User: A helical tyrosine, met by both chains of an antibody Fv, marks this site on a DUF342 domain-containing protein from Virgibacillus.

Target: MSLDKENEKKRLELQMKWCEQKDYLLEKINEKLEEMKSIAVYAVEEELSASERQELNEQLNYLKVEVDMLQSQMQPTIH

Starting Fv: VH: QITLKESGPTLVKPTQTLTLTCTFSGFSISDENALDSWIRQPPGKALEWLASITKKDRKANNPSLKSRLTVTKDTSKNQVVLTMTNMDPVDTATYYCARADADTNGGLAYDIWGQGTLVTVSS VL: DIQMTQSPSSLSTSVGDRVTITCRASQDIGFYFAWYQQKPGKAPKLLIYAADNLQSGVASRFSGSGSGTDFTFTISSLQPEDVATYFCQQYLSLPWTFGQGTKLEIK

Expert: That tyrosine is Y62. Every structure and binding effect here is computed, not measured. Numbering is sequential along each chain; binder residues are marked heavy or light, and the rest are the target's.

User: Light D52 forms a salt bridge with K17. Light L94 rests against Y62, V65 and E66, its backbone hydrogen-bonded to E66. Does light D52R/L94Y weaken or strengthen association?

Expert: It greatly weakens predicted association, and no reliable complex emerges. Arginine may repel K17 and tyrosine may crowd the helix, but their effects cannot be separated.

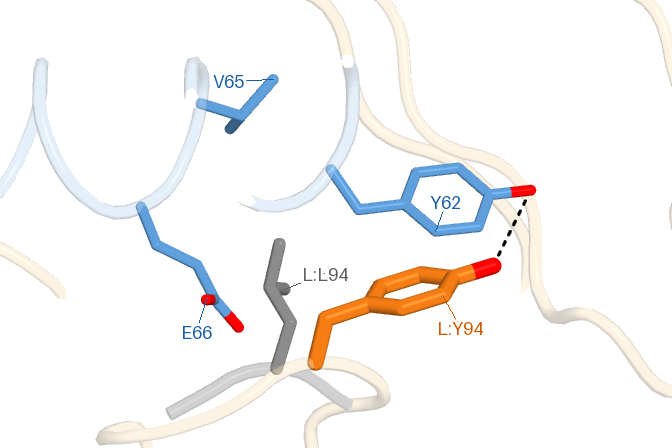
Light L94Y beside Y62, V65 and E66, with the old side chain gray, the new one orange and target residues blue. Only one of the repeated predictions is pictured each time, with dashes for its possible hydrogen bonds; the text counts only contacts that most of the models share.

User: Heavy A60 touches Y62 and V65, while heavy G107 grazes Q73. Does heavy A60L/G107D bring stronger binding than the start?

Expert: No, predicted binding weakens. The binder's placement is uncertain; perhaps one of these small residues has no room to grow.

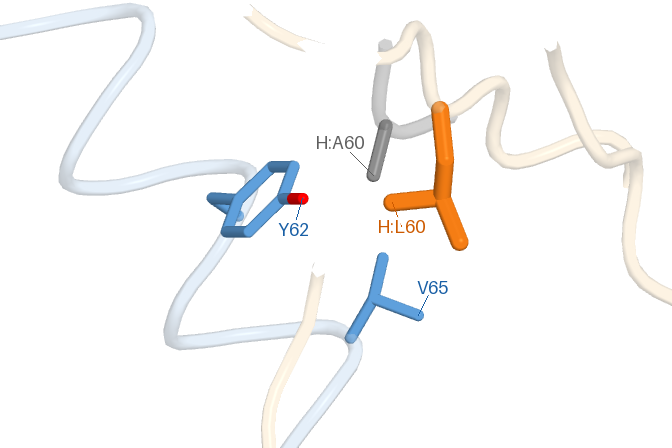
Heavy A60L beside Y62 and V65.

User: Heavy L108 lies against M69, and light P95 against Y62. Is heavy L108F/light P95Q beneficial?

Expert: No, it is predicted to be inconsequential. Phenylalanine still meets M69, joined by light W96, and the glutamine's backbone hydrogen-bonds to Y62. Both patches stay covered, which may explain the tie.

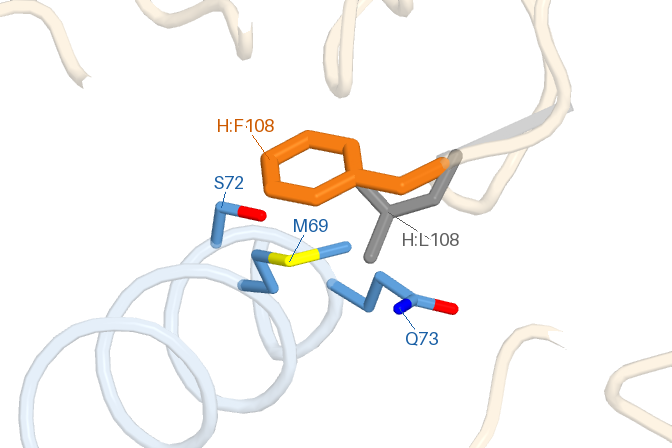
Heavy L108F with M69, S72 and Q73.

User: Light L94I, still on the starting design, alters the leucine against Y62, V65 and E66. It would impair recognition: true?

Expert: Not true; predicted recognition improves, making this the best design so far. Isoleucine keeps the same partners and backbone bond, while heavy W49 leaves Y62 and heavy A60 leaves V65. These contacts do not explain the gain.

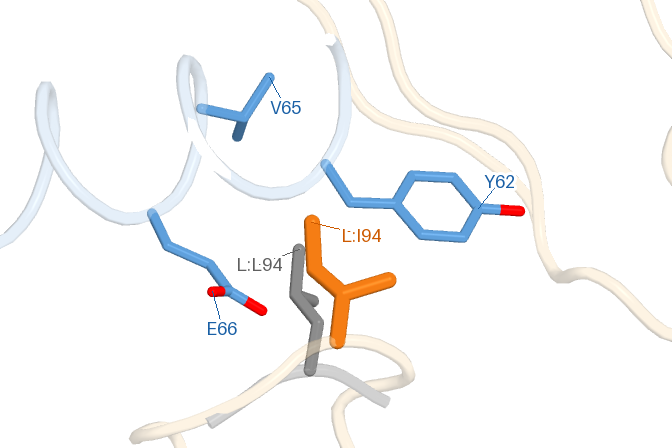
Light L94I against Y62, V65 and E66.

User: Heavy R58 touches K64 and forms a salt bridge with D68; light D28 hydrogen-bonds to Y24. Which way does binding move with heavy R58N/light D28Y?

Expert: Downward, in the prediction. Asparagine keeps both neighbours but trades the salt bridge for a hydrogen bond, and tyrosine finds no steady partner. Either loss could be responsible.

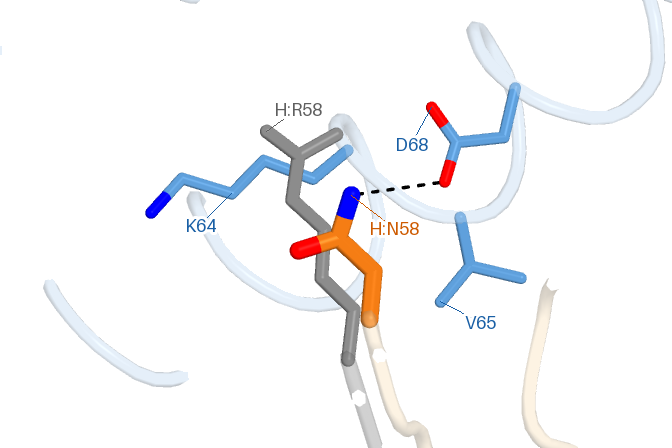
Heavy R58N near K64, V65 and D68.

User: What would you anticipate from light I94K, replacing the isoleucine on Y62, V65 and E66?

Expert: A large predicted decline, with no dependable bound structure. Although E66 is nearby, burying a charge against Y62 and V65 is probably costly.

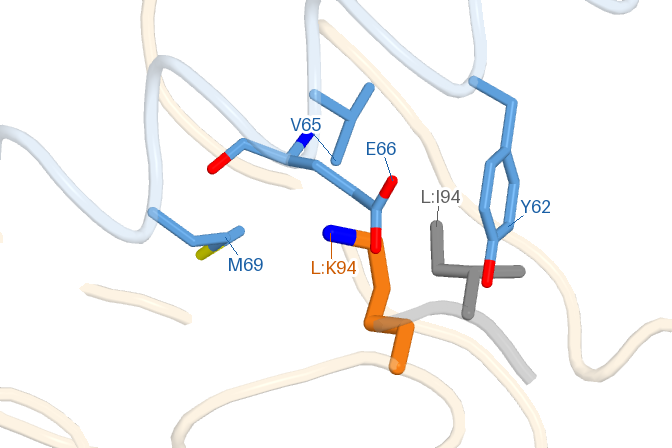
Light I94K among Y62, V65, E66 and M69.

User: Light G30 bonds to Y24 through its backbone, and light F31 covers Q21 and Y24. Does light G30W/F31R weaken or strengthen association?

Expert: It sharply weakens modelled association. Tryptophan reaches E20, Q21 and Y24, but the backbone bond disappears, light D28 loses its bond to Y24, and light L92 leaves K28. Arginine sits near K17, so repulsion may compound those losses.

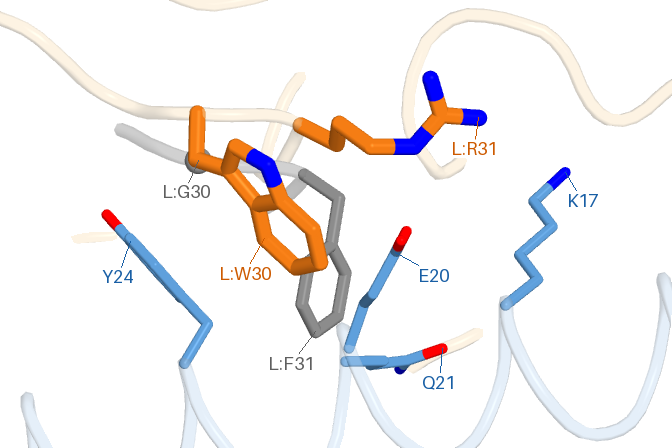
Light G30W/F31R with K17, E20, Q21 and Y24.

User: Heavy K59 skims target N61 and V65, and heavy A102 touches S72. Does heavy K59L/A102Y bind more strongly than the best design so far?

Expert: No, computed binding weakens. Both positions keep their partners; heavy A60 gains V65 and light W96 gains M69. Heavy R58 loses its packing against D68, a possible but uncertain cause.

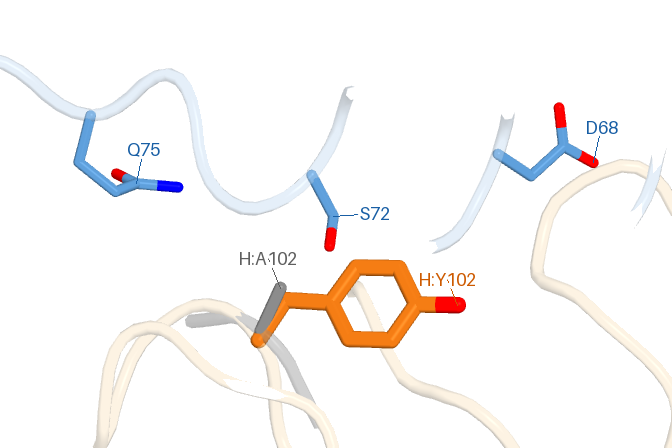
Heavy A102Y near D68, S72 and Q75.

User: Can light I94R, at the contact with Y62, V65 and E66, be regarded as beneficial?

Expert: No, it is predicted to be severely detrimental, and the binder cannot be placed reliably. As with lysine, a long charged side chain seems ill suited to this largely nonpolar patch.

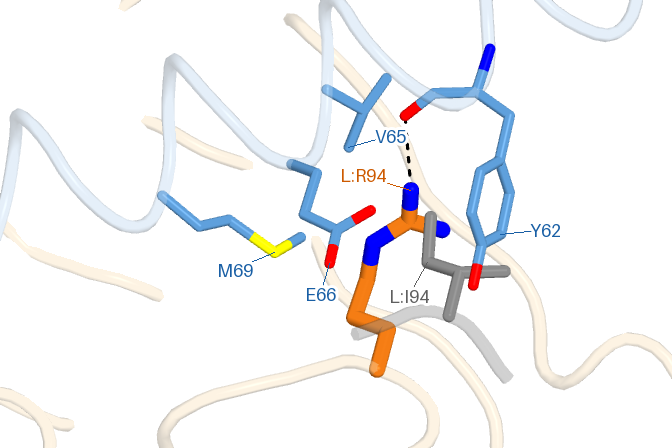
Light I94R among Y62, V65, E66 and M69.

User: Heavy A60 touches Y62, and the light G30 backbone bonds to Y24. Heavy A60I/light G30W would impair recognition: true?

Expert: True, predicted recognition suffers greatly, leaving no trustworthy arrangement to inspect. Both swaps add bulk where the chains approach the target closely, so crowding is plausible.

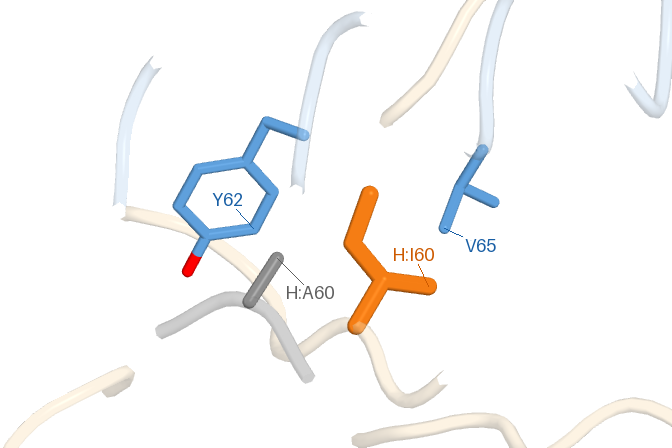
Heavy A60I beside Y62 and V65.

User: Light Y32 leans on Y24 and L70. In which direction does light Y32L move binding?

Expert: Upward: predicted binding improves, and this mutant becomes the best design so far. Leucine only brushes Y24, L25, L70 and Q73, but light F31 gains L25 and the light I29 backbone bonds to Y24. The smaller side chain may let the loop settle closer.

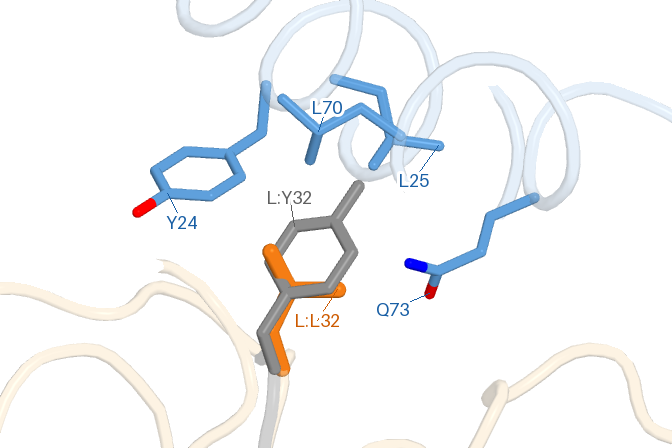
Light Y32L with Y24, L25, L70 and Q73.

User: Heavy A60 touches Y62, and heavy N61 bonds to it through the backbone. What would you expect from heavy A60D/N61G?

Expert: A steep predicted decline. Aspartate hydrogen-bonds to target N61 and the Y62 backbone, and glycine keeps the existing bond. However, the salt bridge from heavy K66 to E58 and the bond from light S93 to K32 vanish. Burying a charge or loosening the loop may cost more than new bonds repay.

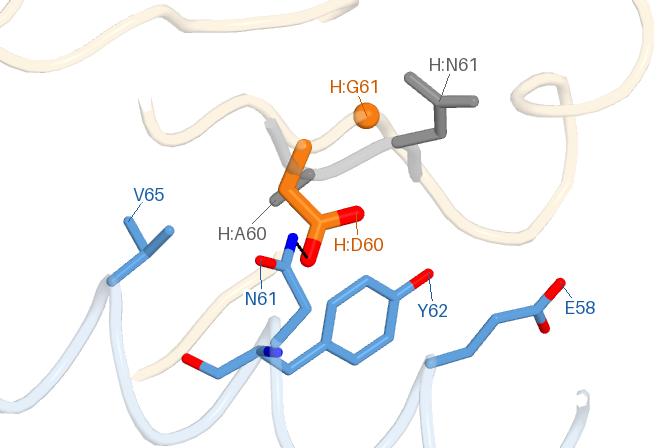
Heavy A60D/N61G with target E58, N61, Y62 and V65.

User: Heavy G107 has only glancing contact with Q73, as does light W96 with V65 and E66. Does heavy G107S/light W96L weaken or strengthen association?

Expert: It strengthens predicted association, and both swaps are kept. Leucine settles against M69, while serine still just grazes Q73. Heavy N33 gains packing and hydrogen bonds at S72, though light I29 and light S93 lose their bonds to Y24 and K32. A better fit around M69 and S72 is plausible, but neither swap can take sole credit.

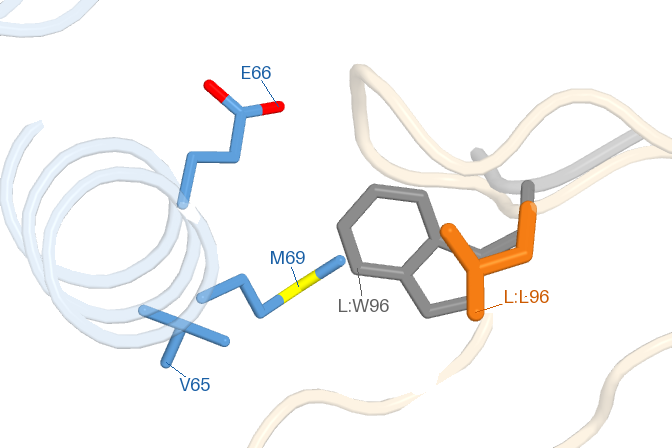
Light W96L near V65, E66 and M69.

User: Heavy K56 forms a salt bridge with D68 and a hydrogen bond with Q71. Does heavy K56D bring stronger binding?

Expert: No; predicted binding roughly matches the best design so far. Aspartate now faces the like-charged D68, and heavy R58 sits near K64. These contacts do not explain the tolerance, though solvent might soften the repulsion.

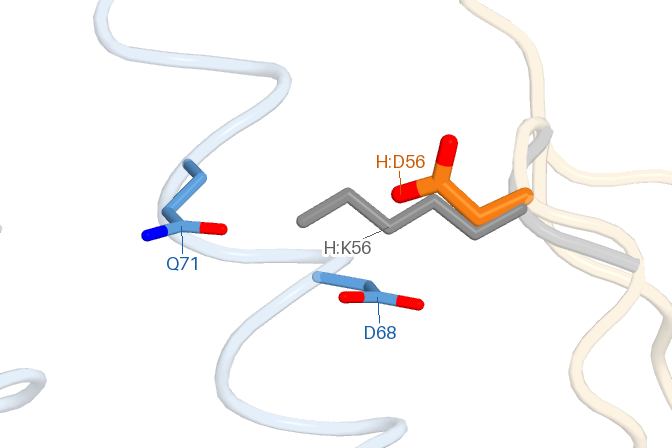
Heavy K56D beside D68 and Q71.

User: Heavy D103 scarcely reaches T77 and I78 in the target's terminal loop. Is heavy D103S beneficial?

Expert: No, its computed effect is negligible. A backbone-to-backbone bond forms with I78 and heavy A102 gains Q73, but heavy N33 loses its bonds to S72. The changes may cancel.

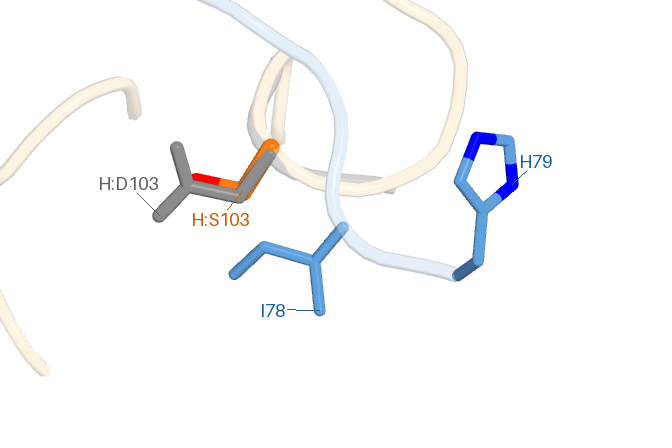
Heavy D103S near I78 and H79.

User: Heavy T54 touches V65 and hydrogen-bonds to D68. Heavy T54F would impair recognition: true?

Expert: Not true; predicted recognition stays steady. The ring spreads over D68, M69 and S72, perhaps offsetting the lost hydrogen bond and the salt bridge that heavy K56 gives up.

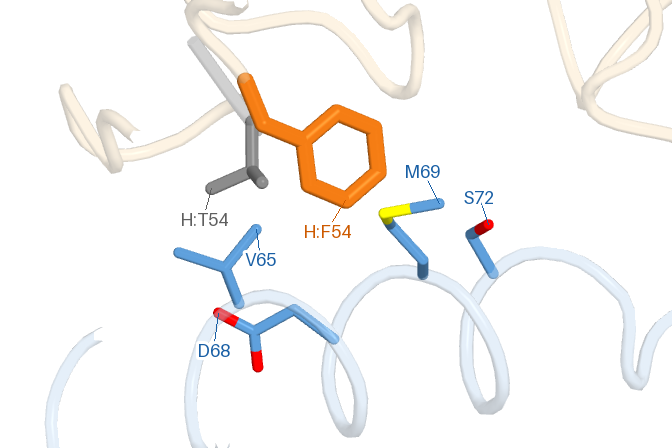
Heavy T54F with V65, D68, M69 and S72.

User: Light I94 still meets Y62, V65 and E66. Which way does binding go with light I94L?

Expert: Neither way appreciably, by prediction, so isoleucine stays. Leucine keeps those contacts and adds M69, while heavy N33, heavy K59 and heavy N61 lose hydrogen bonds. Isoleucine's earlier advantage apparently depends on the surrounding residues.

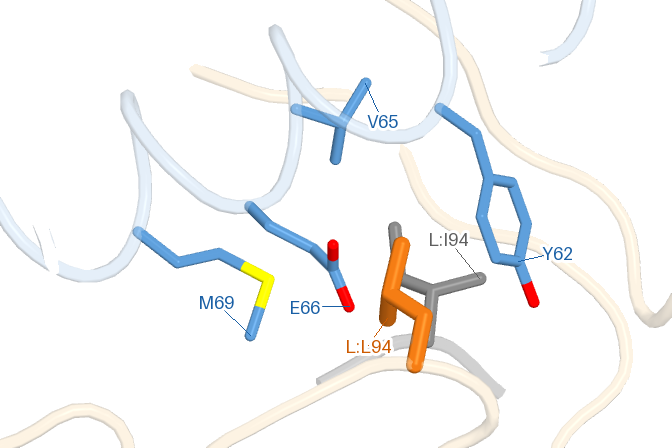
Light I94L among Y62, V65, E66 and M69.

User: Light D28 hydrogen-bonds to Y24 and pairs with the charge of K28. What would you anticipate from light D28L?

Expert: Essentially no predicted change. Leucine gives up both interactions and merely brushes Y24. They may be worth little because water competes for the same groups.

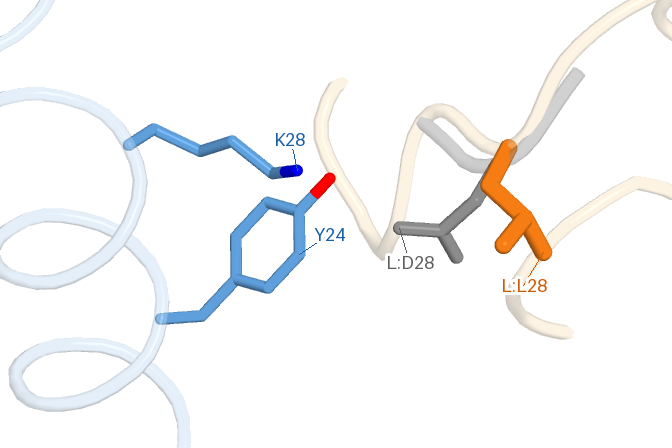
Light D28L beside Y24 and K28.

User: Which design comes out best overall?

Expert: The mutant carrying heavy G107S and light Y32L/L94I/W96L. It is predicted to bind far better than the start, with a confidently modelled interface.

Its sequence: VH: QITLKESGPTLVKPTQTLTLTCTFSGFSISDENALDSWIRQPPGKALEWLASITKKDRKANNPSLKSRLTVTKDTSKNQVVLTMTNMDPVDTATYYCARADADTNGSLAYDIWGQGTLVTVSS VL: DIQMTQSPSSLSTSVGDRVTITCRASQDIGFLFAWYQQKPGKAPKLLIYAADNLQSGVASRFSGSGSGTDFTFTISSLQPEDVATYFCQQYLSIPLTFGQGTKLEIK

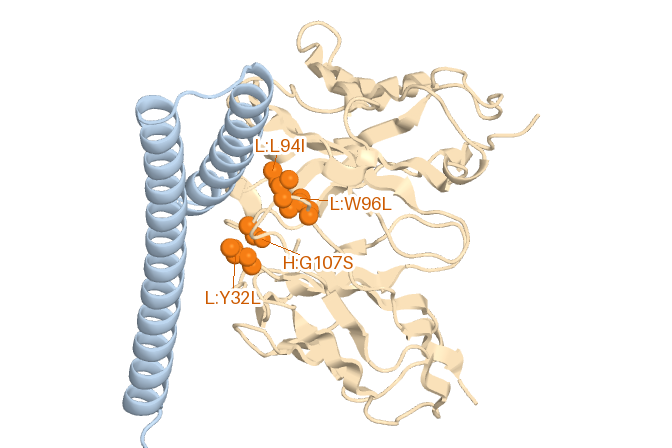
The final complex, with the target pale blue, the binder pale orange and side chains that differ from the start as orange spheres.

User: What does this target want from a binder?

Expert: The predictions favor medium-sized nonpolar side chains against its helices: isoleucine or leucine at light 94 on Y62 and V65, and leucine at light 32 beside light F31 on Y24 and L25. M69 is met by heavy L35, heavy L108 and light L96, the last favored in combination with heavy S107.

Polar contacts surround these patches, including heavy R58 with D68, light D52 with K17 and heavy N33 with S72. The predictions lean toward keeping those two salt bridges, though only paired swaps test them. The bridges from heavy K56 and light D28 each appear dispensable.

The clearest thing to avoid is a positive charge at light 94. The predictions also favor keeping heavy A60 and light G30 small: every mutant enlarging either fares worse, although each carries a second swap.